Substitutions in a minibinder against very short patch repair endonuclease

The target is very short patch repair endonuclease from Pseudomonadota: MADVLTAEQRQFNMSRIRGKDTKPEMLIRRGLHARGLRYRLHYRKLPGRPDLVFPKYHTAVFIHGCFWHAHGCALSKLPATRHVFWTQKLEGNVARDRKAIEALQASGWRVLVIWECALRGPGRQSEKTVLDLAAQVIQASVTQLFEISSVRAGSR

The starting binder, 66 residues long, is the first reference: QNLRDKNGNPMLRVRFYSQDKDGKIVFLYEIYIGDDKDILREQLYETAEKLAEQGYKVDKDKISQL

Modelled complex:
Amino acid sequence: MADVLTAEQRQFNMSRIRGKDTKPEMLIRRGLHARGLRYRLHYRKLPGRPDLVFPKYHTAVFIHGCFWHAHGCALSKLPATRHVFWTQKLEGNVARDRKAIEALQASGWRVLVIWECALRGPGRQSEKTVLDLAAQVIQASVTQLFEISSVRAGSR
Amino acid sequence: QNLRDKNGNPMLRVRFYSQDKDGKIVFLYEIYIGDDKDILREQLYETAEKLAEQGYKVDKDKISQL
């Protein structure tokens, strides 16, 4: 089973699909750059390896797929079979995420989590709105951890 | 929970957290944001007010300049 695209498949996909199937990470990276926010991709080995880092605002950004990070929204329904397996696997991911965020905060970093459901699925908002909000939150010195998601986020 | 902005689009939920003295993540506040720049700035400002009431340091001037 190909759990990762082959080099040939990746090369073909990149050459044929530009901008139409943009992943949330690329959309956020490009949109924040267009708004004047200069990110770094390889800024030190920070806990959890954030998707984007904004040193000027001492802010690390994670762009979370809702299924893999067990968000509990419409995009994160557990498979119908093997519930114990998936629950344990996803709980491990959540624990790792929590530890990474706590380590970042202990080092004085602000953390922003942008959930996939803000951009994809039934509760999504326009790209412009998500990007405007993210940019304003990064620039504001209000708190140490932010999460942006759809209203339908969370099973609680 | 199916909040809509003035354009009929679903609202976003923004949650704010900090950490306690042991480094544990603590939920502080949440707001709902639509595609309205003035409402967004007002909601960020109200969040800063709530956080200040809870003893957190906030920089309201940066919010007003957004």

All structures and effects on binding described here are a computational model's estimates, presumably reasonable but not measured.

The first mutant, Q1F, is a far poorer predicted binder than the reference. Q1, at the binder's amino terminus, only grazes target V151, and with phenylalanine there the complex cannot be modelled reliably. So slight an original contact does not explain so large an effect.

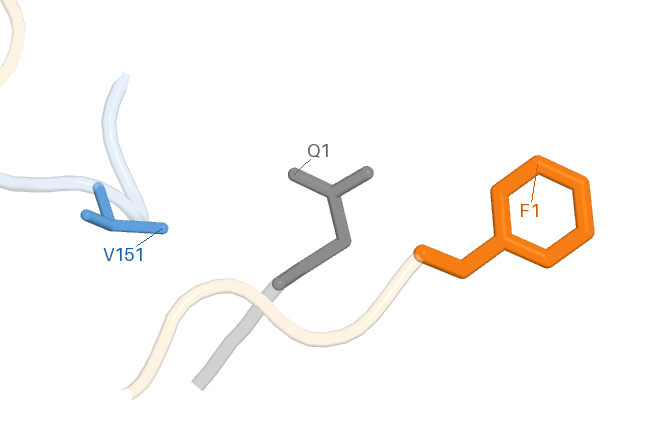
Q1F laid onto the reference pose, with the old side chain in gray, the new one in orange and target V151 in blue. Throughout, dashed lines are the polar contacts of just the one model drawn; the text counts only contacts that most of the models share.

S18K brings a large predicted loss. S18 lies in the binder's first strand, in marginal contact with target Q105 and Q144, and the mutant has no dependable binding pose. A long, charged lysine may not fit where a small serine does.

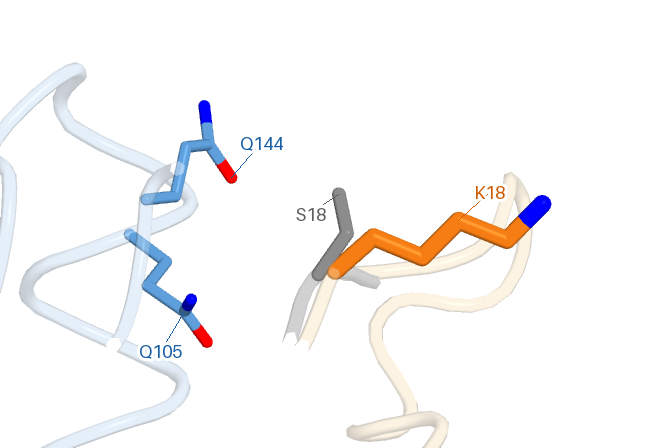
S18K beside target Q105 and Q144.

With N9E, predicted affinity is lower. The binder's loop residue N9 rests against target Q125 and hydrogen bonds to it, whereas glutamate finds no lasting partner. Binder D5 also loses its bond to Q125. New contacts from binder N2, L3 and R13 apparently do not make up for the loosened loop.

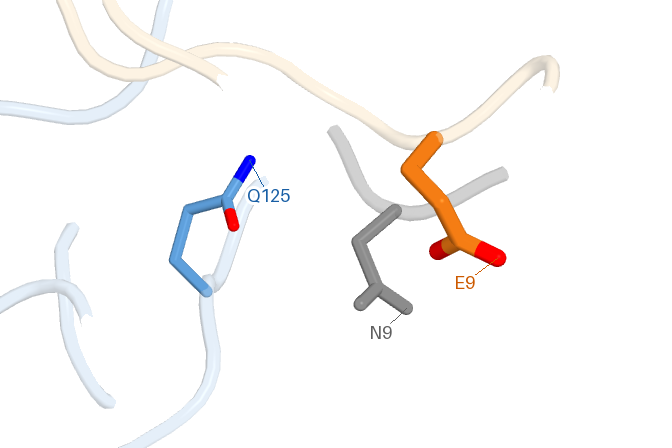
N9E beside target Q125.

L28N is expected to hurt badly. L28, in the binder's second strand, only brushes target T143, yet the mutant cannot be placed on the target with confidence. The leucine may support the binder's own fold, a job for which polar asparagine is poorly suited.

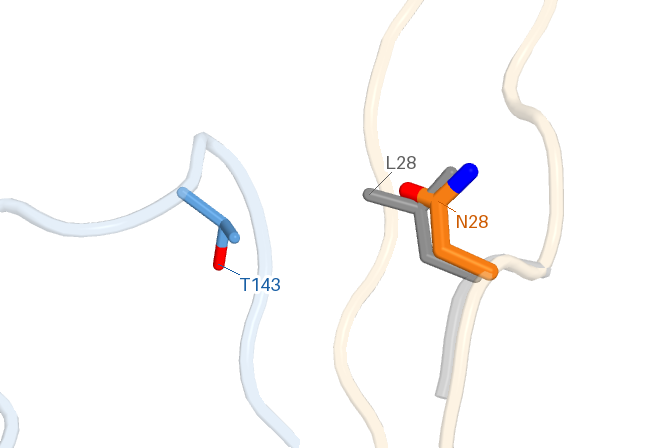
L28N beside target T143.

P10T is far inferior by the score. The binder's loop proline lies against target G123 while its backbone hydrogen bonds to target Q125, and with threonine no reliable complex emerges. Proline restricts backbone rotation, so it probably holds this loop in a shape that suits the target.

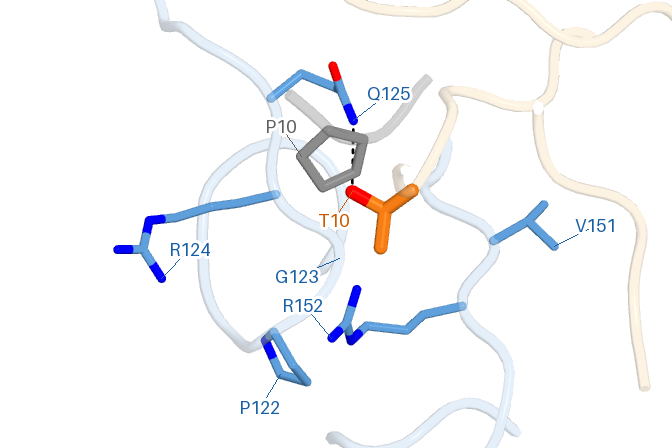
P10T with target P122 to Q125, V151 and R152.

For F16Y, predicted affinity is much lower. F16, in the binder's first strand, sits against target T143 and F146. Tyrosine adds only a hydroxyl, but the binding mode becomes uncertain, suggesting that the site lacks either room or a partner for that polar group.

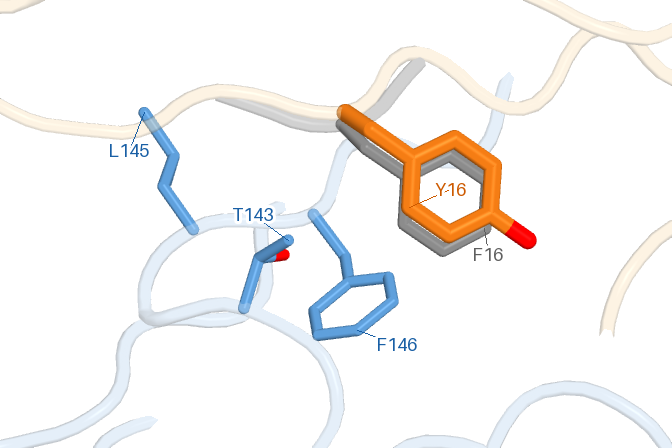
F16Y with target T143, L145 and F146.

L12Y makes a much poorer predicted binder. L12, also in the binder's first strand, nestles among target A118, Q125, V130 and L133, and the mutant has no trustworthy pose. This mostly nonpolar pocket seems to suit a compact aliphatic side chain better than a large ring with a polar tip.

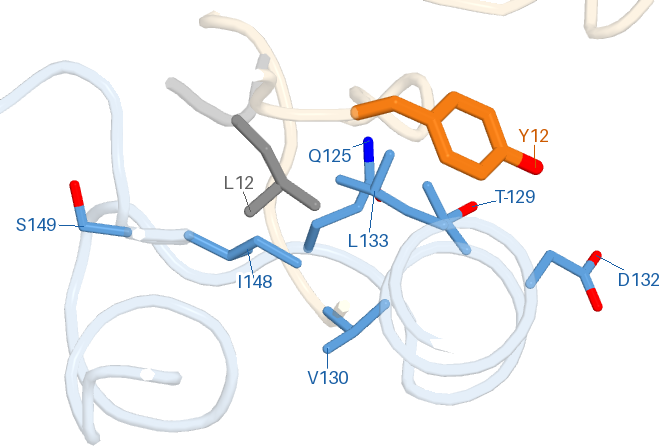
L12Y laid onto the reference pose, with target residues including Q125, V130, L133 and I148.

F16A gives a large predicted loss. It removes the binder ring that meets target T143 and F146, and the complex is no longer modelled with confidence. Taken with F16Y, this suggests that the position needs a side chain that is both bulky and wholly nonpolar.

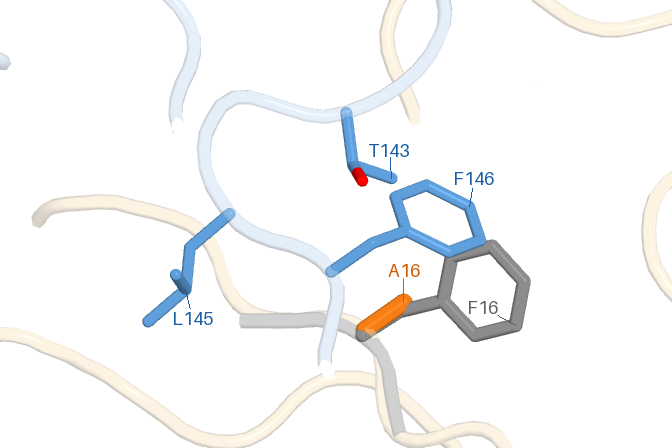
F16A with target T143, L145 and F146.

L40N is expected to hurt. From the binder's first helix, L40 leans on target L133 and Q136, while asparagine keeps no steady contact. Binder N9 also parts from target Q125, and binder L12 from target L133. A hydrophobic residue here probably helps seat the neighbouring interface as well.

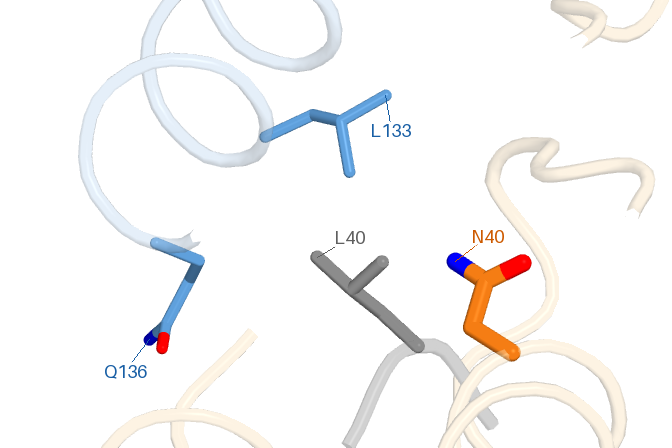
L40N beside target L133 and Q136.

With R13Y, predicted affinity falls sharply. R13, in the binder's first strand, pairs backbone to backbone with target S149, and it both touches target A153 and hydrogen bonds to that residue's backbone. The mutant's placement is uncertain. Tyrosine could in principle keep the strand pairing, so the likelier cause is the loss of arginine's flexible reach and hydrogen bond donors.

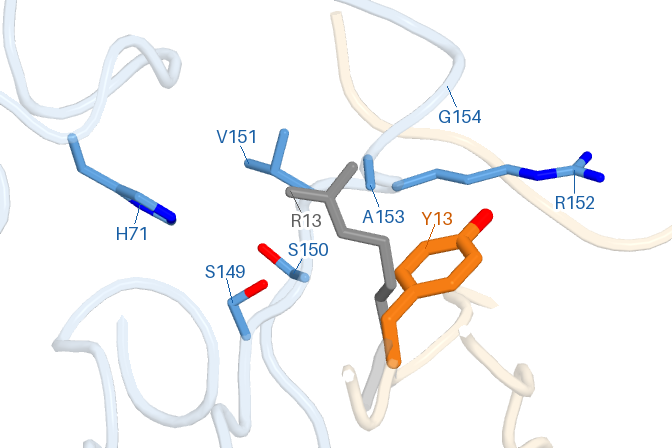
R13Y with target H71 and S149 to G154.

P10D is inferior by the score. In the binder's loop, aspartate keeps the backbone bond to target Q125 and trades the contact with target G123 for one with V151 and a salt bridge to R152. However, binder N9 loses its hold on Q125. The salt bridge may explain why aspartate costs less than threonine, though neither seems to replace proline's control of the loop.

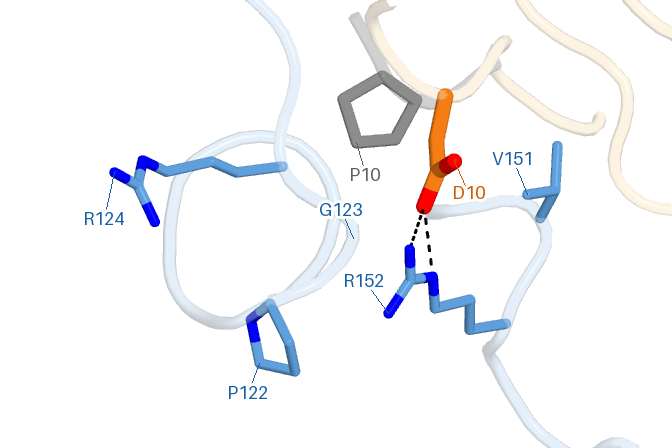
P10D with target P122 to R124, V151 and R152.

L12K is expected to hurt greatly. It puts a charge where the binder's leucine meets target A118, Q125, V130 and L133, and no convincing pose remains. Burying a charge is costly, and the results for lysine and tyrosine together point to a pocket that prefers an aliphatic residue.

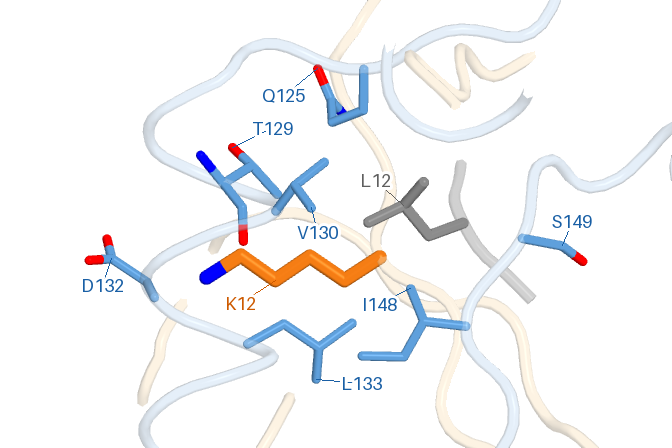
L12K laid onto the reference pose, with target residues including Q125, V130, D132 and L133.

K62Q is a poorer predicted binder. At this position in the binder's second helix, both lysine and glutamine hydrogen bond to target S141. Elsewhere, binder L3, L51 and I63 gain contacts, while binder D5 and N9 let go of target Q125. The local bond does not explain the loss, which may reflect the missing charge or a shift in how the binder sits.

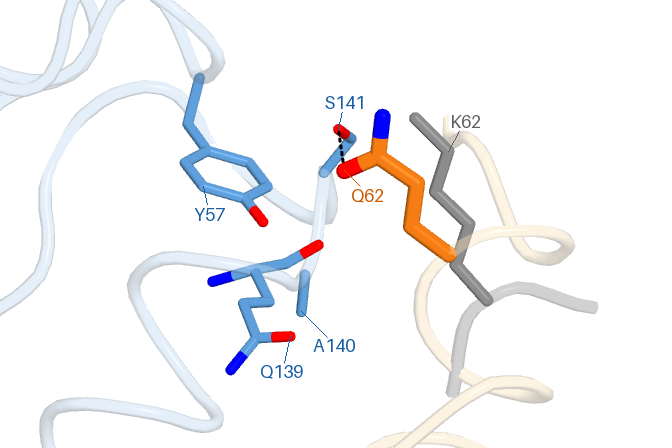
K62Q with target Y57 and Q139 to S141.

Y29D yields a predicted gain. Neither tyrosine nor aspartate at this position in the binder's second strand touches the target consistently, so the effect is presumably indirect. Binder R13 gains a hydrogen bond to target S149, and binder F16 now meets target V142, suggesting a better seated first strand. The bond from binder N9 to target Q125 disappears, so it seems dispensable by itself. This mutant becomes the reference, and Y29D is carried forward.

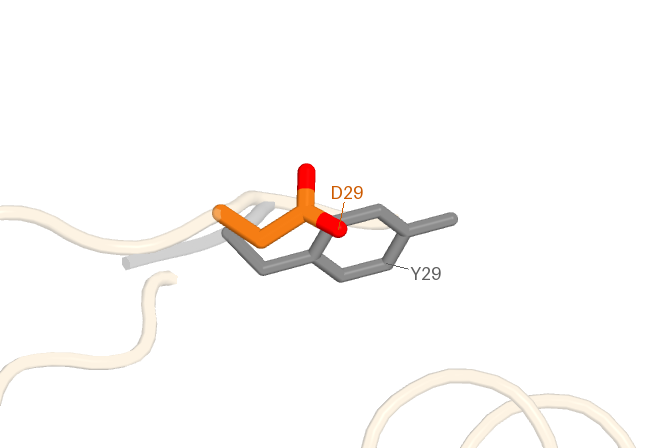
Y29D, with no target residue near enough to be drawn.

I25T leaves predicted affinity about level with the new reference and is not kept. I25, in the binder's second strand, lies against target I101, E102 and L145. Threonine instead hydrogen bonds to target Q105 and, through its backbone, to E102. Elsewhere, binder R13 approaches the like charge of target R152, and binder L66 leaves target Q139. Polar bonds appear able to offset the lost packing here.

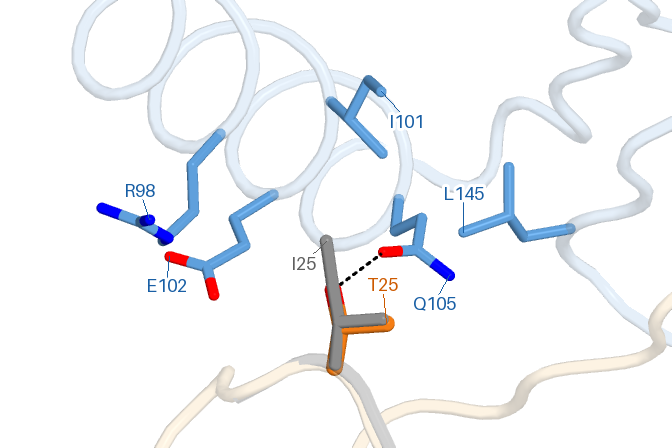
I25T with target R98, I101, E102, Q105 and L145.

G23A is far inferior by the score. G23, in the binder's second strand, makes only glancing contact with target E102, and the alanine mutant has no well-defined pose. The contact offers little explanation, but glycine may permit a backbone conformation that alanine would strain.

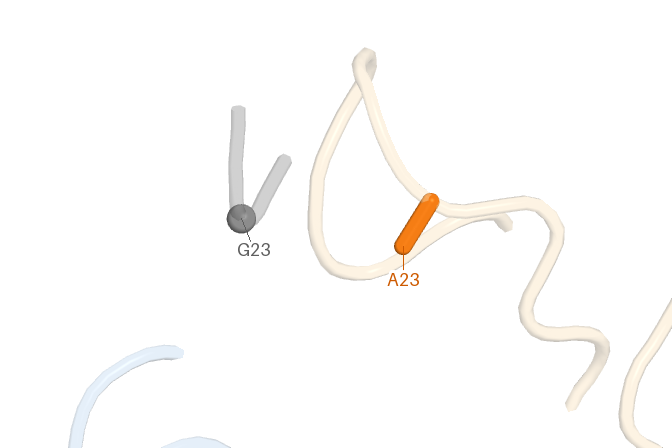
G23A laid onto the reference pose, with no target residue near enough to be drawn.

I25L results in a predicted loss. The binder's leucine still meets target I101 and L145 but no longer E102. Isoleucine and threonine both engage E102, and both branch at the beta carbon, which favors strands. Either feature could explain why threonine is tolerated while the seemingly conservative leucine is not.

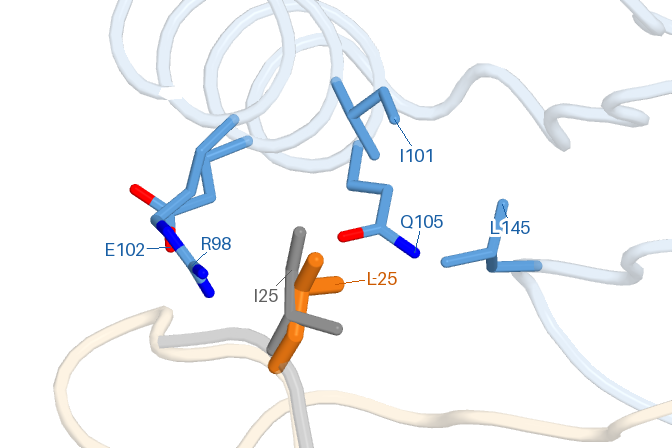
I25L with target R98, I101, E102, Q105 and L145.

With L40M, predicted affinity is higher. In the binder's first helix, methionine keeps leucine's contacts with target L133 and Q136 and extends to D132. Binder L12 also gains target I148, and the backbone of binder K37 hydrogen bonds to Q136. Where short, polar asparagine loses touch with this target helix, a longer, flexible nonpolar chain seems to fit it more fully. Y29D+L40M becomes the reference.

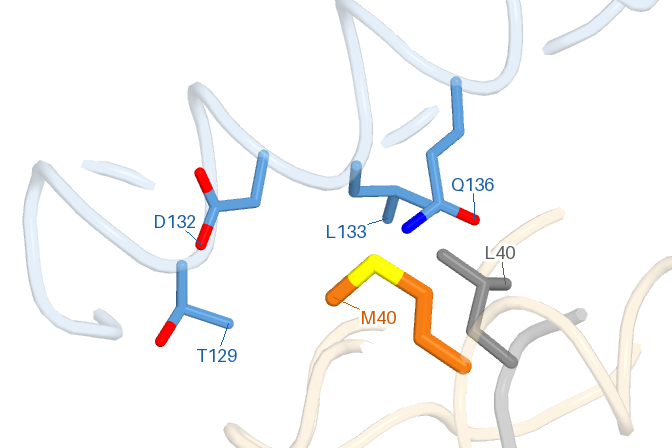
L40M with target T129, D132, L133 and Q136.

D59L is a poorer predicted binder than this reference. The binder's loop aspartate skims target S141 and V142, whereas leucine skims only S141, and binder P10 loses its contact with target G123. These small changes do not clearly explain the result, although aspartate may help shape the loop leading into the second helix.

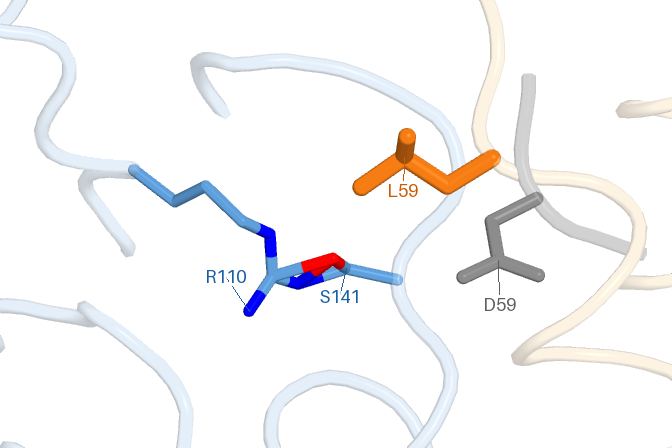
D59L beside target R110 and S141.

The best design overall is Y29D+L40M, a far better predicted binder than the start, with a confidently modelled interface: QNLRDKNGNPMLRVRFYSQDKDGKIVFLDEIYIGDDKDIMREQLYETAEKLAEQGYKVDKDKISQL

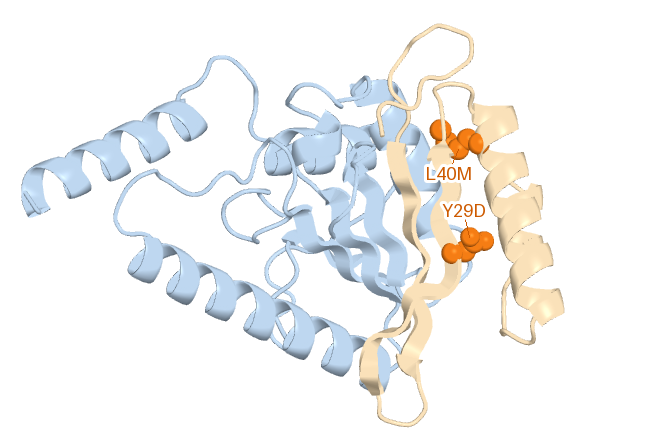
The final complex, with the target in pale blue, the binder in pale orange and the side chains that differ from the start as orange spheres.

The predictions favor a binder that pairs a strand with the target's own, using the backbones of binder R13, R15 and Y17 against target S149, E147 and L145. Along that binder strand, they favor an aliphatic leucine at 12 for the pocket around target V130, L133 and I148, a hydrogen bonding arginine at 13, and phenylalanine at 16 against target V142 and F146. At binder position 40, a long nonpolar side chain suits the target helix bearing D132, L133 and Q136, with methionine the best of those tried. At binder position 25, beta-branched isoleucine or threonine suits the patch around target E102.

Around these anchors, the predictions favor proline at binder position 10, glycine at 23, aspartate at 29 and 59, and lysine at 62. They argue against charge or aromatic bulk at 12, a hydroxyl or a much smaller residue at 16, a short polar residue at 40, and substitutions that pull the binder's early loop away from target Q125. They also warn against assuming that light contact makes a position free to change, since the substitutions tried at binder Q1, S18, G23 and L28 all bring large predicted losses.